# Nanobody design against a putative head-tail joining protein from Acidovorax radicis

Target: MQAGRISLKCLLQQPSGAVDELQQPIPDDWVTIAEPWCDPVSQSGIEAIRAGADTSVVRVSMGMRARAGVTAAMRLVGKYSGTVYQIEAVLPDNRDRSRMFLVCKVVS

Starting nanobody (numbered sequentially along the chain): QVQLQESGGGLVQPGGSLRLSCAASGTIVSDAVMGWYRQAPGKERELVASIYPDGDADYAESVEGRFTISRDNVKNTLYLQMNSLKPEDTAMYYCRDFKSKSWGQGTQVTVSS

All structures and binding outcomes here are computer predictions, and none has been measured.

## CDR2 and its neighbours

Round 1 makes Val33Lys + Ser50Arg + Asp58Lys in the nanobody. Val33 in CDR1 grazes target Ala68. In CDR2, Ser50 hydrogen-bonds to the backbone of target Ile33, and Asp58 forms salt bridges with target Arg65 and Arg67. Checked in silico, the set looks like a major downgrade, so the starting sequence remains the working design. The model cannot place the variant reliably. Added positive charge near the target's arginines is a plausible cause, as is crowding at position 50.

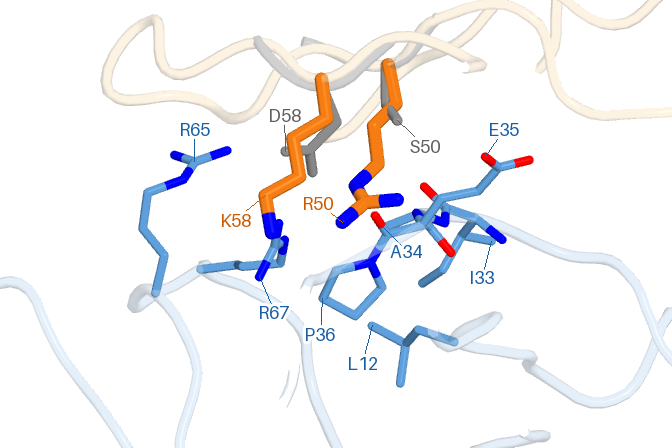
Ser50Arg and Asp58Lys overlaid on the earlier pose, with old side chains gray, new ones orange and target residues, including Ile33, Arg65 and Arg67, blue. Throughout, dashed lines are the polar contacts of just the one model drawn; the text counts only contacts that most of the models share.

Round 2 tries Ser50Trp + Phe98Tyr + Lys101Leu, pairing the Ser50 site with CDR3. Phe98 rests on target Ile33 and bonds through its backbone to target Gln14, while Lys101 lies against Gln14 and bonds to the backbone of target Pro15. Honestly, the prediction is a big step backward, and the swaps are dropped. No dependable pose emerges. Tryptophan may be too bulky for the serine's place, and leucine cannot make the lysine's side-chain hydrogen bond, but these effects are not separated.

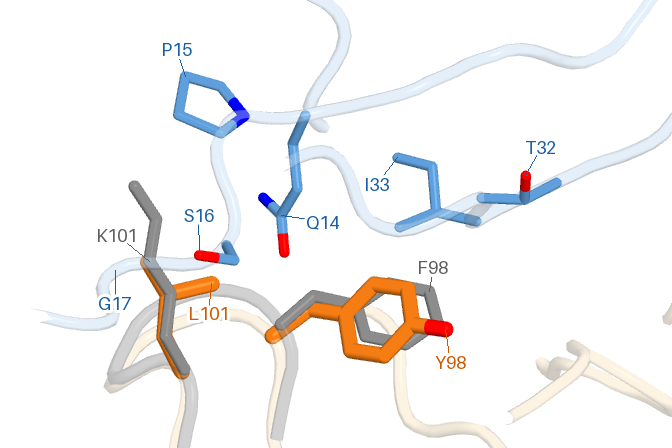
Phe98Tyr and Lys101Leu overlaid on the earlier pose, near target Gln14, Pro15 and Ile33.

Round 3 is Tyr52Phe, which removes the hydroxyl from a CDR2 ring lying against target Arg67. The swap is expected to strengthen the complex, and it enters the working design. Phe52 keeps Arg67 and also reaches target Leu12, Ile33 and Ala34. Binder Val33 now meets target Ile33, and binder Asp54 settles against Arg67 and bonds to the Ala68 backbone, although Asp58 loses its salt bridge to Arg65. Without the polar hydroxyl, the ring probably sits more easily in this greasy patch.

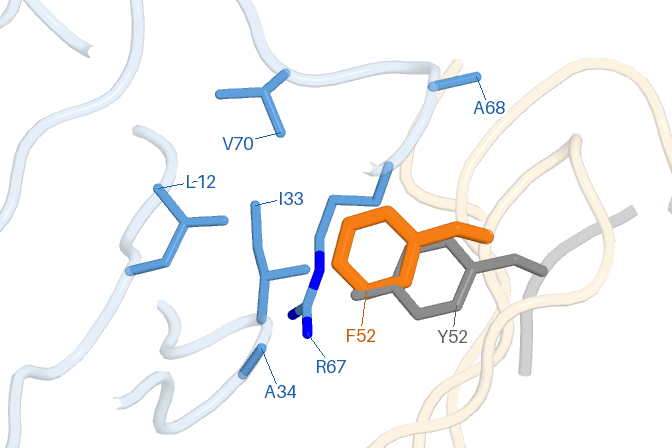
Tyr52Phe among target Leu12, Ile33, Ala34 and Arg67.

## CDR3 and the target's Gln14–Ser16 stretch

Round 4 tests Arg96Tyr in CDR3. The arginine hydrogen-bonds to target Gln14 and the Ser16 backbone, and leans on Val31. The variant is predicted to bind less strongly than the working design, so Arg96 stays. Tyrosine keeps only the Val31 contact. Over in CDR2, Phe52 loses Leu12 and Asp54 loses its Arg67 contact and Ala68 bond. A rigid ring seems a poor substitute for arginine's long reach and multiple hydrogen-bond donors.

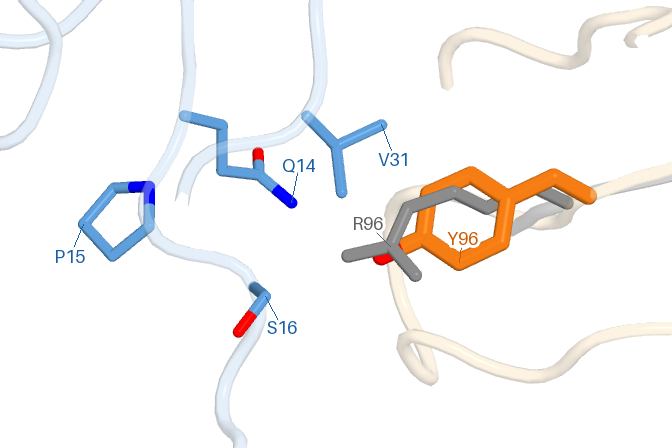
Arg96Tyr beside target Gln14, Ser16 and Val31.

## CDR2 and the target's Arg65–Val70 stretch

Round 5 makes Ala57Thr, at a CDR2 residue whose backbone bonds to target Arg65. In silico it looks like a wash, and Ala57 is kept. Threonine makes the same backbone bond, so the side chain probably has little to do with the interface.

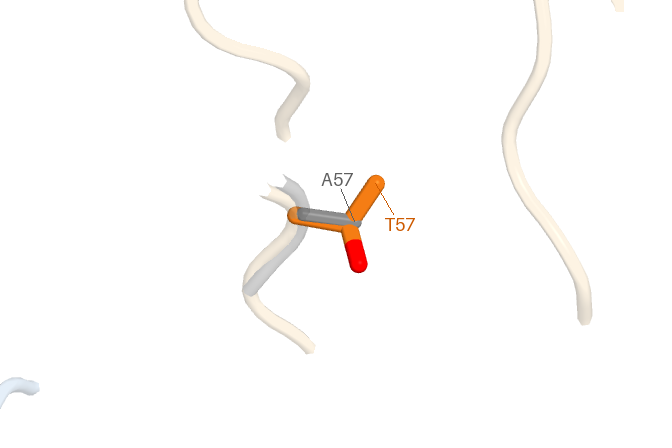
Ala57Thr, with no target residue near enough to draw.

Round 6 combines Val33Pro + Phe52Trp + Asp54Thr. Binder Val33 touches target Ile33, Phe52 occupies the patch of Leu12, Ile33, Ala34 and Arg67, and Asp54 contacts Arg67 and Ala68, bonding to the latter's backbone. The modelled mutant looks like an improvement and becomes the working design.

Trp52 touches the same residues as the phenylalanine, while Pro33 only brushes target Ala68 and Thr54 only brushes Ala66. Framework Leu47 picks up target Thr32. However, binder Asp56 loses a salt bridge to Arg67, Asp58 a bond to the Glu35 backbone, and Phe98 its packing against Gln14. These contacts do not explain the gain.

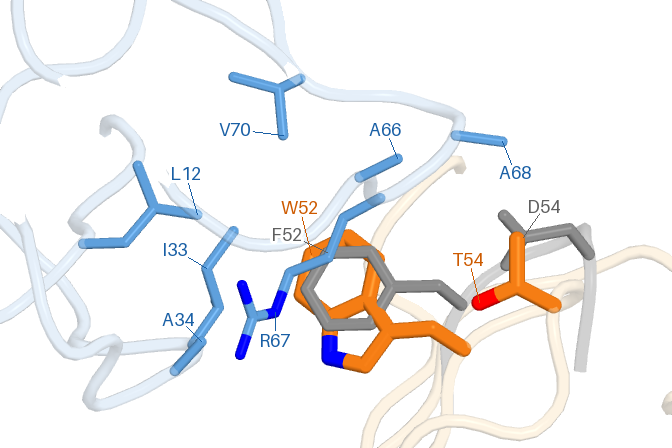
Phe52Trp and Asp54Thr near target Leu12, Ile33, Ala66, Arg67 and Ala68.

Round 7 makes Thr54Asp + Asp56Phe + Phe98Thr. Thr54 is barely in contact with target Ala66, Asp56 forms a salt bridge with Arg65, and Phe98 has its Gln14 backbone bond and Ile33 contact. The set is expected to strengthen the complex, and all three swaps carry forward.

Asp54 recovers its contacts with target Arg67 and Ala68, including the hydrogen bond. Phe56 lies against Arg65 and Arg67, and Thr98 preserves the contacts of the ring it replaces. Binder Trp52 extends to Gly69 and Val70, and Asp58 regains the Glu35 backbone. Aromatic rings pair well with arginine, which may make up for the lost salt bridge, but no single swap can take the credit.

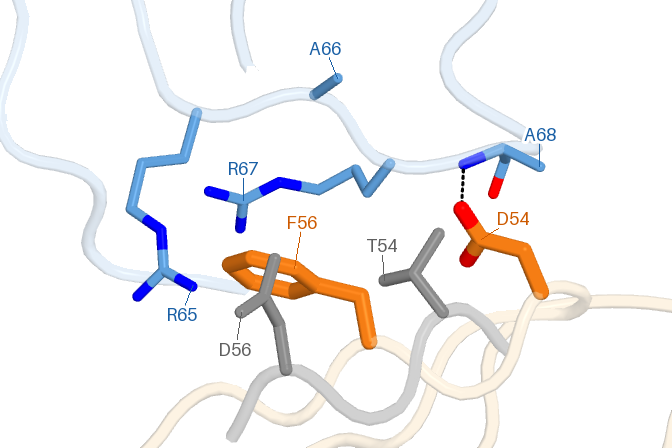
Thr54Asp and Asp56Phe along target Arg65, Ala66, Arg67 and Ala68.

Round 8 revisits these sites with Asp54Glu + Phe56Tyr + Thr98Phe. Asp54 engages target Arg67 and Ala68, Phe56 the two arginines, and Thr98 Gln14 and Ile33. Predicted binding is weaker than for the working design, which stands. Glu54 keeps the hydrogen bond but no longer packs against Ala68, while Tyr56 and Phe98 keep their predecessors' partners. Binder Trp52 loses Gly69 and Val70, and Asp58 loses Glu35. The longer acid may nudge CDR2 out of place, though either other swap could contribute.

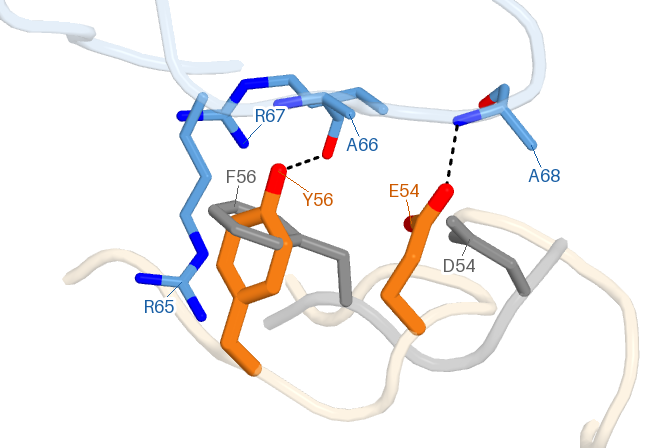
Asp54Glu and Phe56Tyr beside target Arg65, Arg67 and Ala68.

Round 9 rearranges CDR2's acids and rings with Asp54Phe + Phe56Glu + Asp58Tyr. Asp54 and Phe56 lie along target Arg65 to Ala68, while Asp58 touches Ala34, bonds to the Glu35 backbone and pairs with Arg67. Computationally this is a severe downgrade, and it is set aside. With no trustworthy pose, the reason is a guess: both aspartates' polar interactions are removed, and an acid at 56 may not replace them.

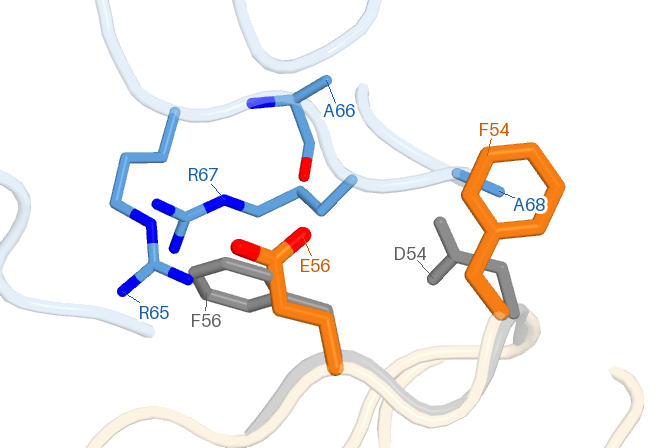
Asp54Phe and Phe56Glu overlaid on the earlier pose, next to target Arg65, Arg67 and Ala68.

Round 10 tests Trp52Phe alone. The tryptophan spans target Leu12, Ile33, Ala34, Arg67, Gly69 and Val70. The prediction looks like a wash, so Trp52 remains. Phenylalanine keeps Leu12, Ala34 and Arg67, and binder Pro33 picks up Gly69. Either ring appears to cover the heart of the patch, with little benefit from tryptophan's extra reach.

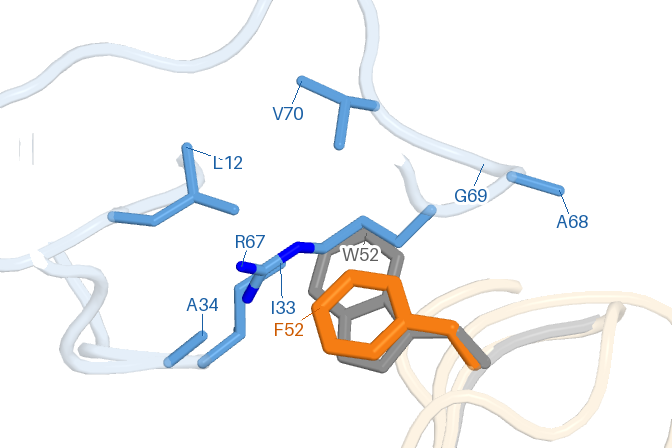
Trp52Phe among target Leu12, Ile33, Ala34, Arg67, Gly69 and Val70.

## Around target Ile33 and Ala68

Round 11 makes Pro53Arg + Arg96Trp + Thr98Tyr. Pro53 in CDR2 rests on target Ala68, Arg96 bonds to Gln14 and Ser16, and Thr98 bonds to Gln14 and touches Ile33. The swaps are expected to weaken the complex greatly and are not adopted.

Arg53 adds a backbone-to-backbone bond with target Ala68. Trp96 touches Gln14, Ser16 and Val31 but makes no hydrogen bonds. Tyr98 gives up the Gln14 bond and Ile33, reaching Thr71 and Met74 instead. Binder Trp52 trades Ala34 for Met74, Asp58 loses Glu35, and Lys101 loses Gln14. The new contacts probably cannot repay the loss of CDR3's hydrogen bonds to Gln14 and Ser16.

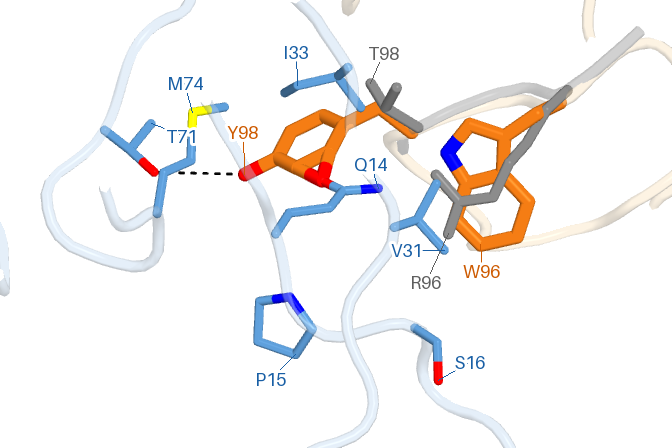
Arg96Trp and Thr98Tyr near target Gln14, Ser16, Val31, Thr71 and Met74.

Round 12 is Ser50Ala, deleting the hydroxyl that bonds to the backbone of target Ile33. The variant is predicted to bind far less strongly than the working design, and Ser50 stays. The model finds no convincing pose. Alanine adds no bulk, so the missing hydrogen bond is the likely cause, a loss that may also have mattered in rounds 1 and 2.

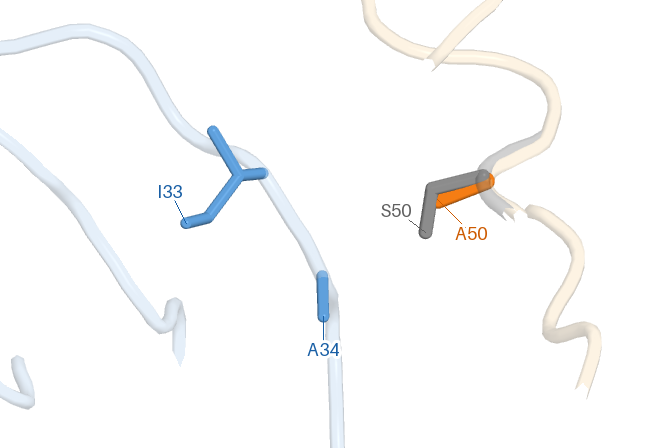
Ser50Ala overlaid on the earlier pose, beside target Ile33 and Ala34.

Round 13 is Asp54Gly, removing the side chain that lies against target Arg67 and Ala68 and bonds to the Ala68 backbone. In silico it looks like a steep downgrade, so Asp54 is retained. The binding pose becomes uncertain. Threonine was tolerated here in round 6 without that bond, so glycine may also hurt by making the CDR2 turn too flexible.

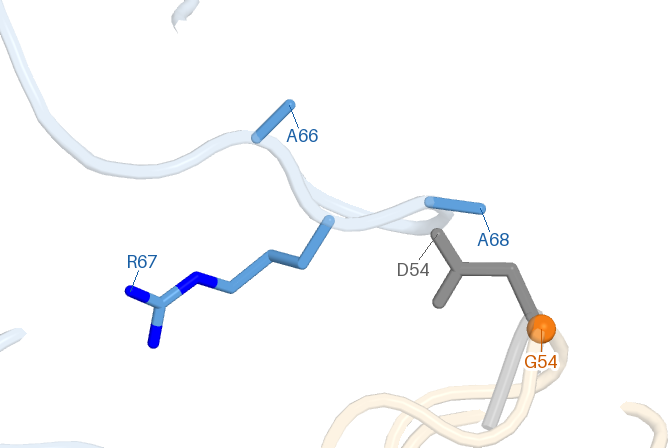
Asp54Gly overlaid on the earlier pose, next to target Ala66, Arg67 and Ala68.

## CDR2 and CDR3 together

Round 14 tries Asp54Ala + Phe56Leu + Lys101Leu. Asp54 holds target Arg67 and Ala68, and Phe56 covers Arg65 and Arg67. Lys101 runs along Gln14, Ser16 and Gly17 and bonds to the Pro15 backbone. The modelled mutant looks like a long step backward and is discarded. There is no reliable complex to inspect, but aliphatic side chains can reproduce neither the hydrogen bonds nor the ring's interaction with arginine.

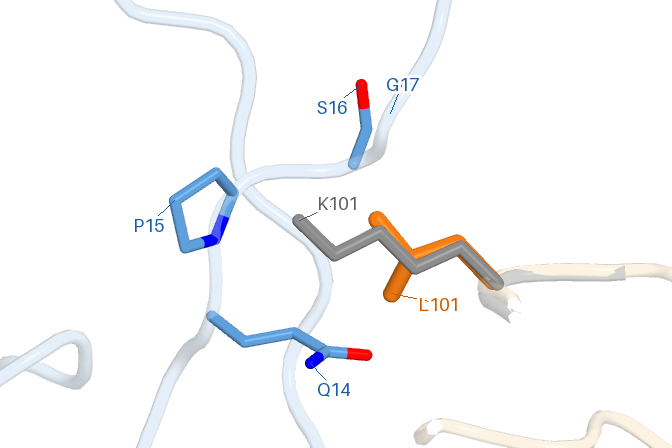
Lys101Leu overlaid on the earlier pose, along target Gln14, Pro15, Ser16 and Gly17.

Round 15 makes Phe56Asp + Arg96Tyr + Thr98Tyr. The old residues cover, respectively, the target's Arg65 and Arg67, its Gln14, Ser16 and Val31, and its Gln14 and Ile33. The complex is expected to be much weaker, leaving the working design unchanged.

Asp56 forms salt bridges with both arginines, Tyr96 bonds to Gln14, and Tyr98 adds a bond to the Ile33 backbone. Yet the Ser16 bond is gone, binder Pro53 leaves Ala68, and Asp54 loses its Arg67 contact and Ala68 bond. Asp54 suffers the same losses with Arg96Tyr alone, suggesting that changes in CDR3 can unseat CDR2.

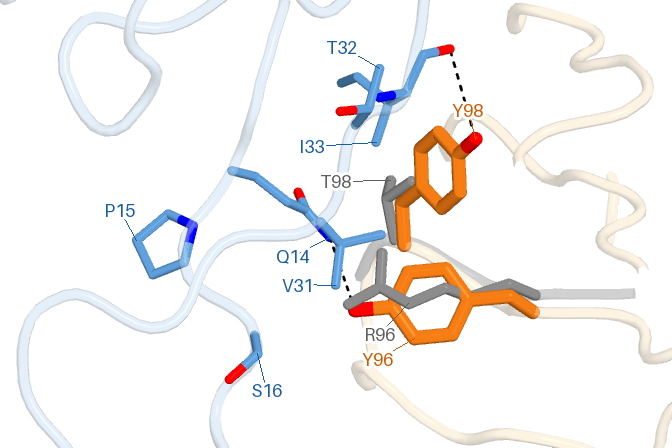
Arg96Tyr and Thr98Tyr near target Gln14, Ser16, Val31 and Ile33.

Round 16 combines Trp52Met + Asp54Val + Arg96Thr. Trp52 fills the patch around target Leu12 and Ala34, Asp54 bonds to Ala68, and Arg96 bonds to Gln14 and Ser16. Computed binding falls far below that of the working design, and none of the swaps is kept. The model cannot settle on a pose. Losing the ring, the acid and arginine's reach together probably leaves too little to position the nanobody.

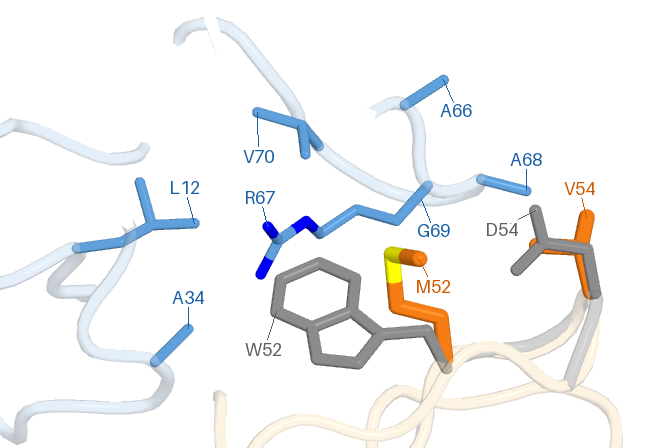
Trp52Met and Asp54Val overlaid on the earlier pose, near target Leu12, Ala34, Arg67 and Ala68.

Round 17 makes Trp52Tyr + Phe56Val + Lys101Gln. Trp52 has its broad hydrophobic patch, Phe56 the target's Arg65 and Arg67, and Lys101 the stretch from Gln14 to Gly17. Checked in silico, it looks like a downgrade, so the working design holds.

Tyr52 and Val56 each touch only target Arg67. Gln101 keeps the Pro15 bond but loses Gln14. Binder Asp58 loses Ala34 and Glu35, while Pro33 gains Gly69. Tyr52 was just as restricted in the starting design, which fits the idea that its hydroxyl keeps it out of the patch, though the other swaps may share the cost.

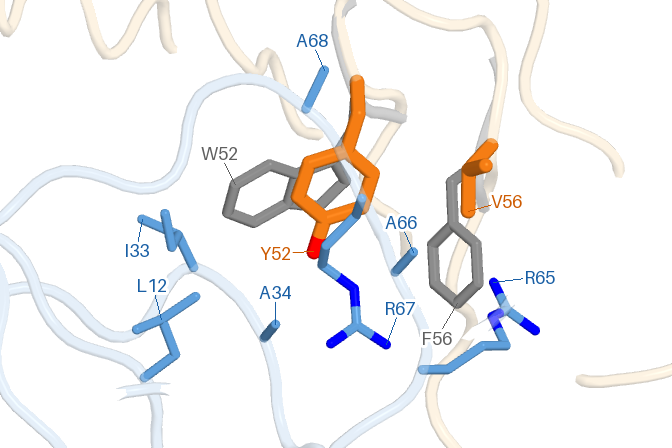
Trp52Tyr and Phe56Val near target Leu12, Ile33, Ala34, Arg65 and Arg67.

## The whole interface

The best design comes from round 7 and differs from the start by Val33Pro + Tyr52Trp + Asp56Phe + Phe98Thr. It is predicted to bind far better than the starting nanobody, with a confidently modelled interface.

Final sequence: QVQLQESGGGLVQPGGSLRLSCAASGTIVSDAPMGWYRQAPGKERELVASIWPDGFADYAESVEGRFTISRDNVKNTLYLQMNSLKPEDTAMYYCRDTKSKSWGQGTQVTVSS

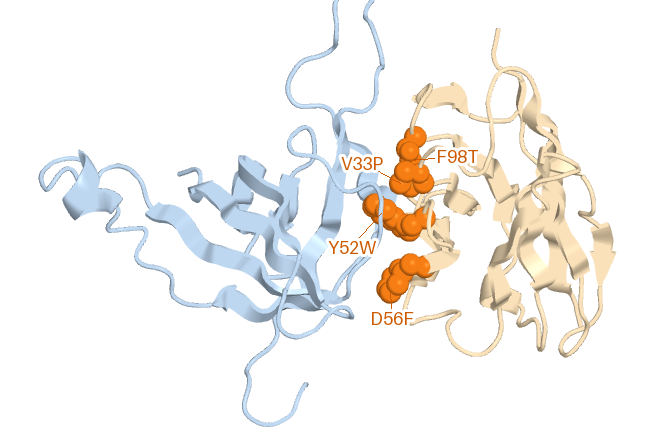
The final complex, with the target pale blue, the binder pale orange and the side chains that differ from the start as orange spheres.

The predictions favor a binder that satisfies the target's exposed backbone while covering its hydrophobic patch. Single swaps give the clearest support for Ser50 bonding to target Ile33, Asp54 at the Ala68 loop, Arg96 reaching Gln14 and Ser16, and phenylalanine or tryptophan at 52 over Leu12, Ala34 and Arg67.

Combined swaps suggest, less firmly, Phe56 against the target's arginines, Asp58 paired with Arg67, proline at 33, a compact threonine at 98 and a hydrogen-bond donor such as Lys101 near Pro15. Framework Tyr37, Leu47 and Trp103 line the target's Val31–Ala34 strand but were never varied. Position 57 accepts alanine or threonine.

The predictions argue against replacing Ser50, putting tyrosine at 52, using glycine or a nonpolar residue at 54, and trading Arg96 for a ring. Added positive charge facing target Arg65 and Arg67 also looks risky, although it was tried only in combination.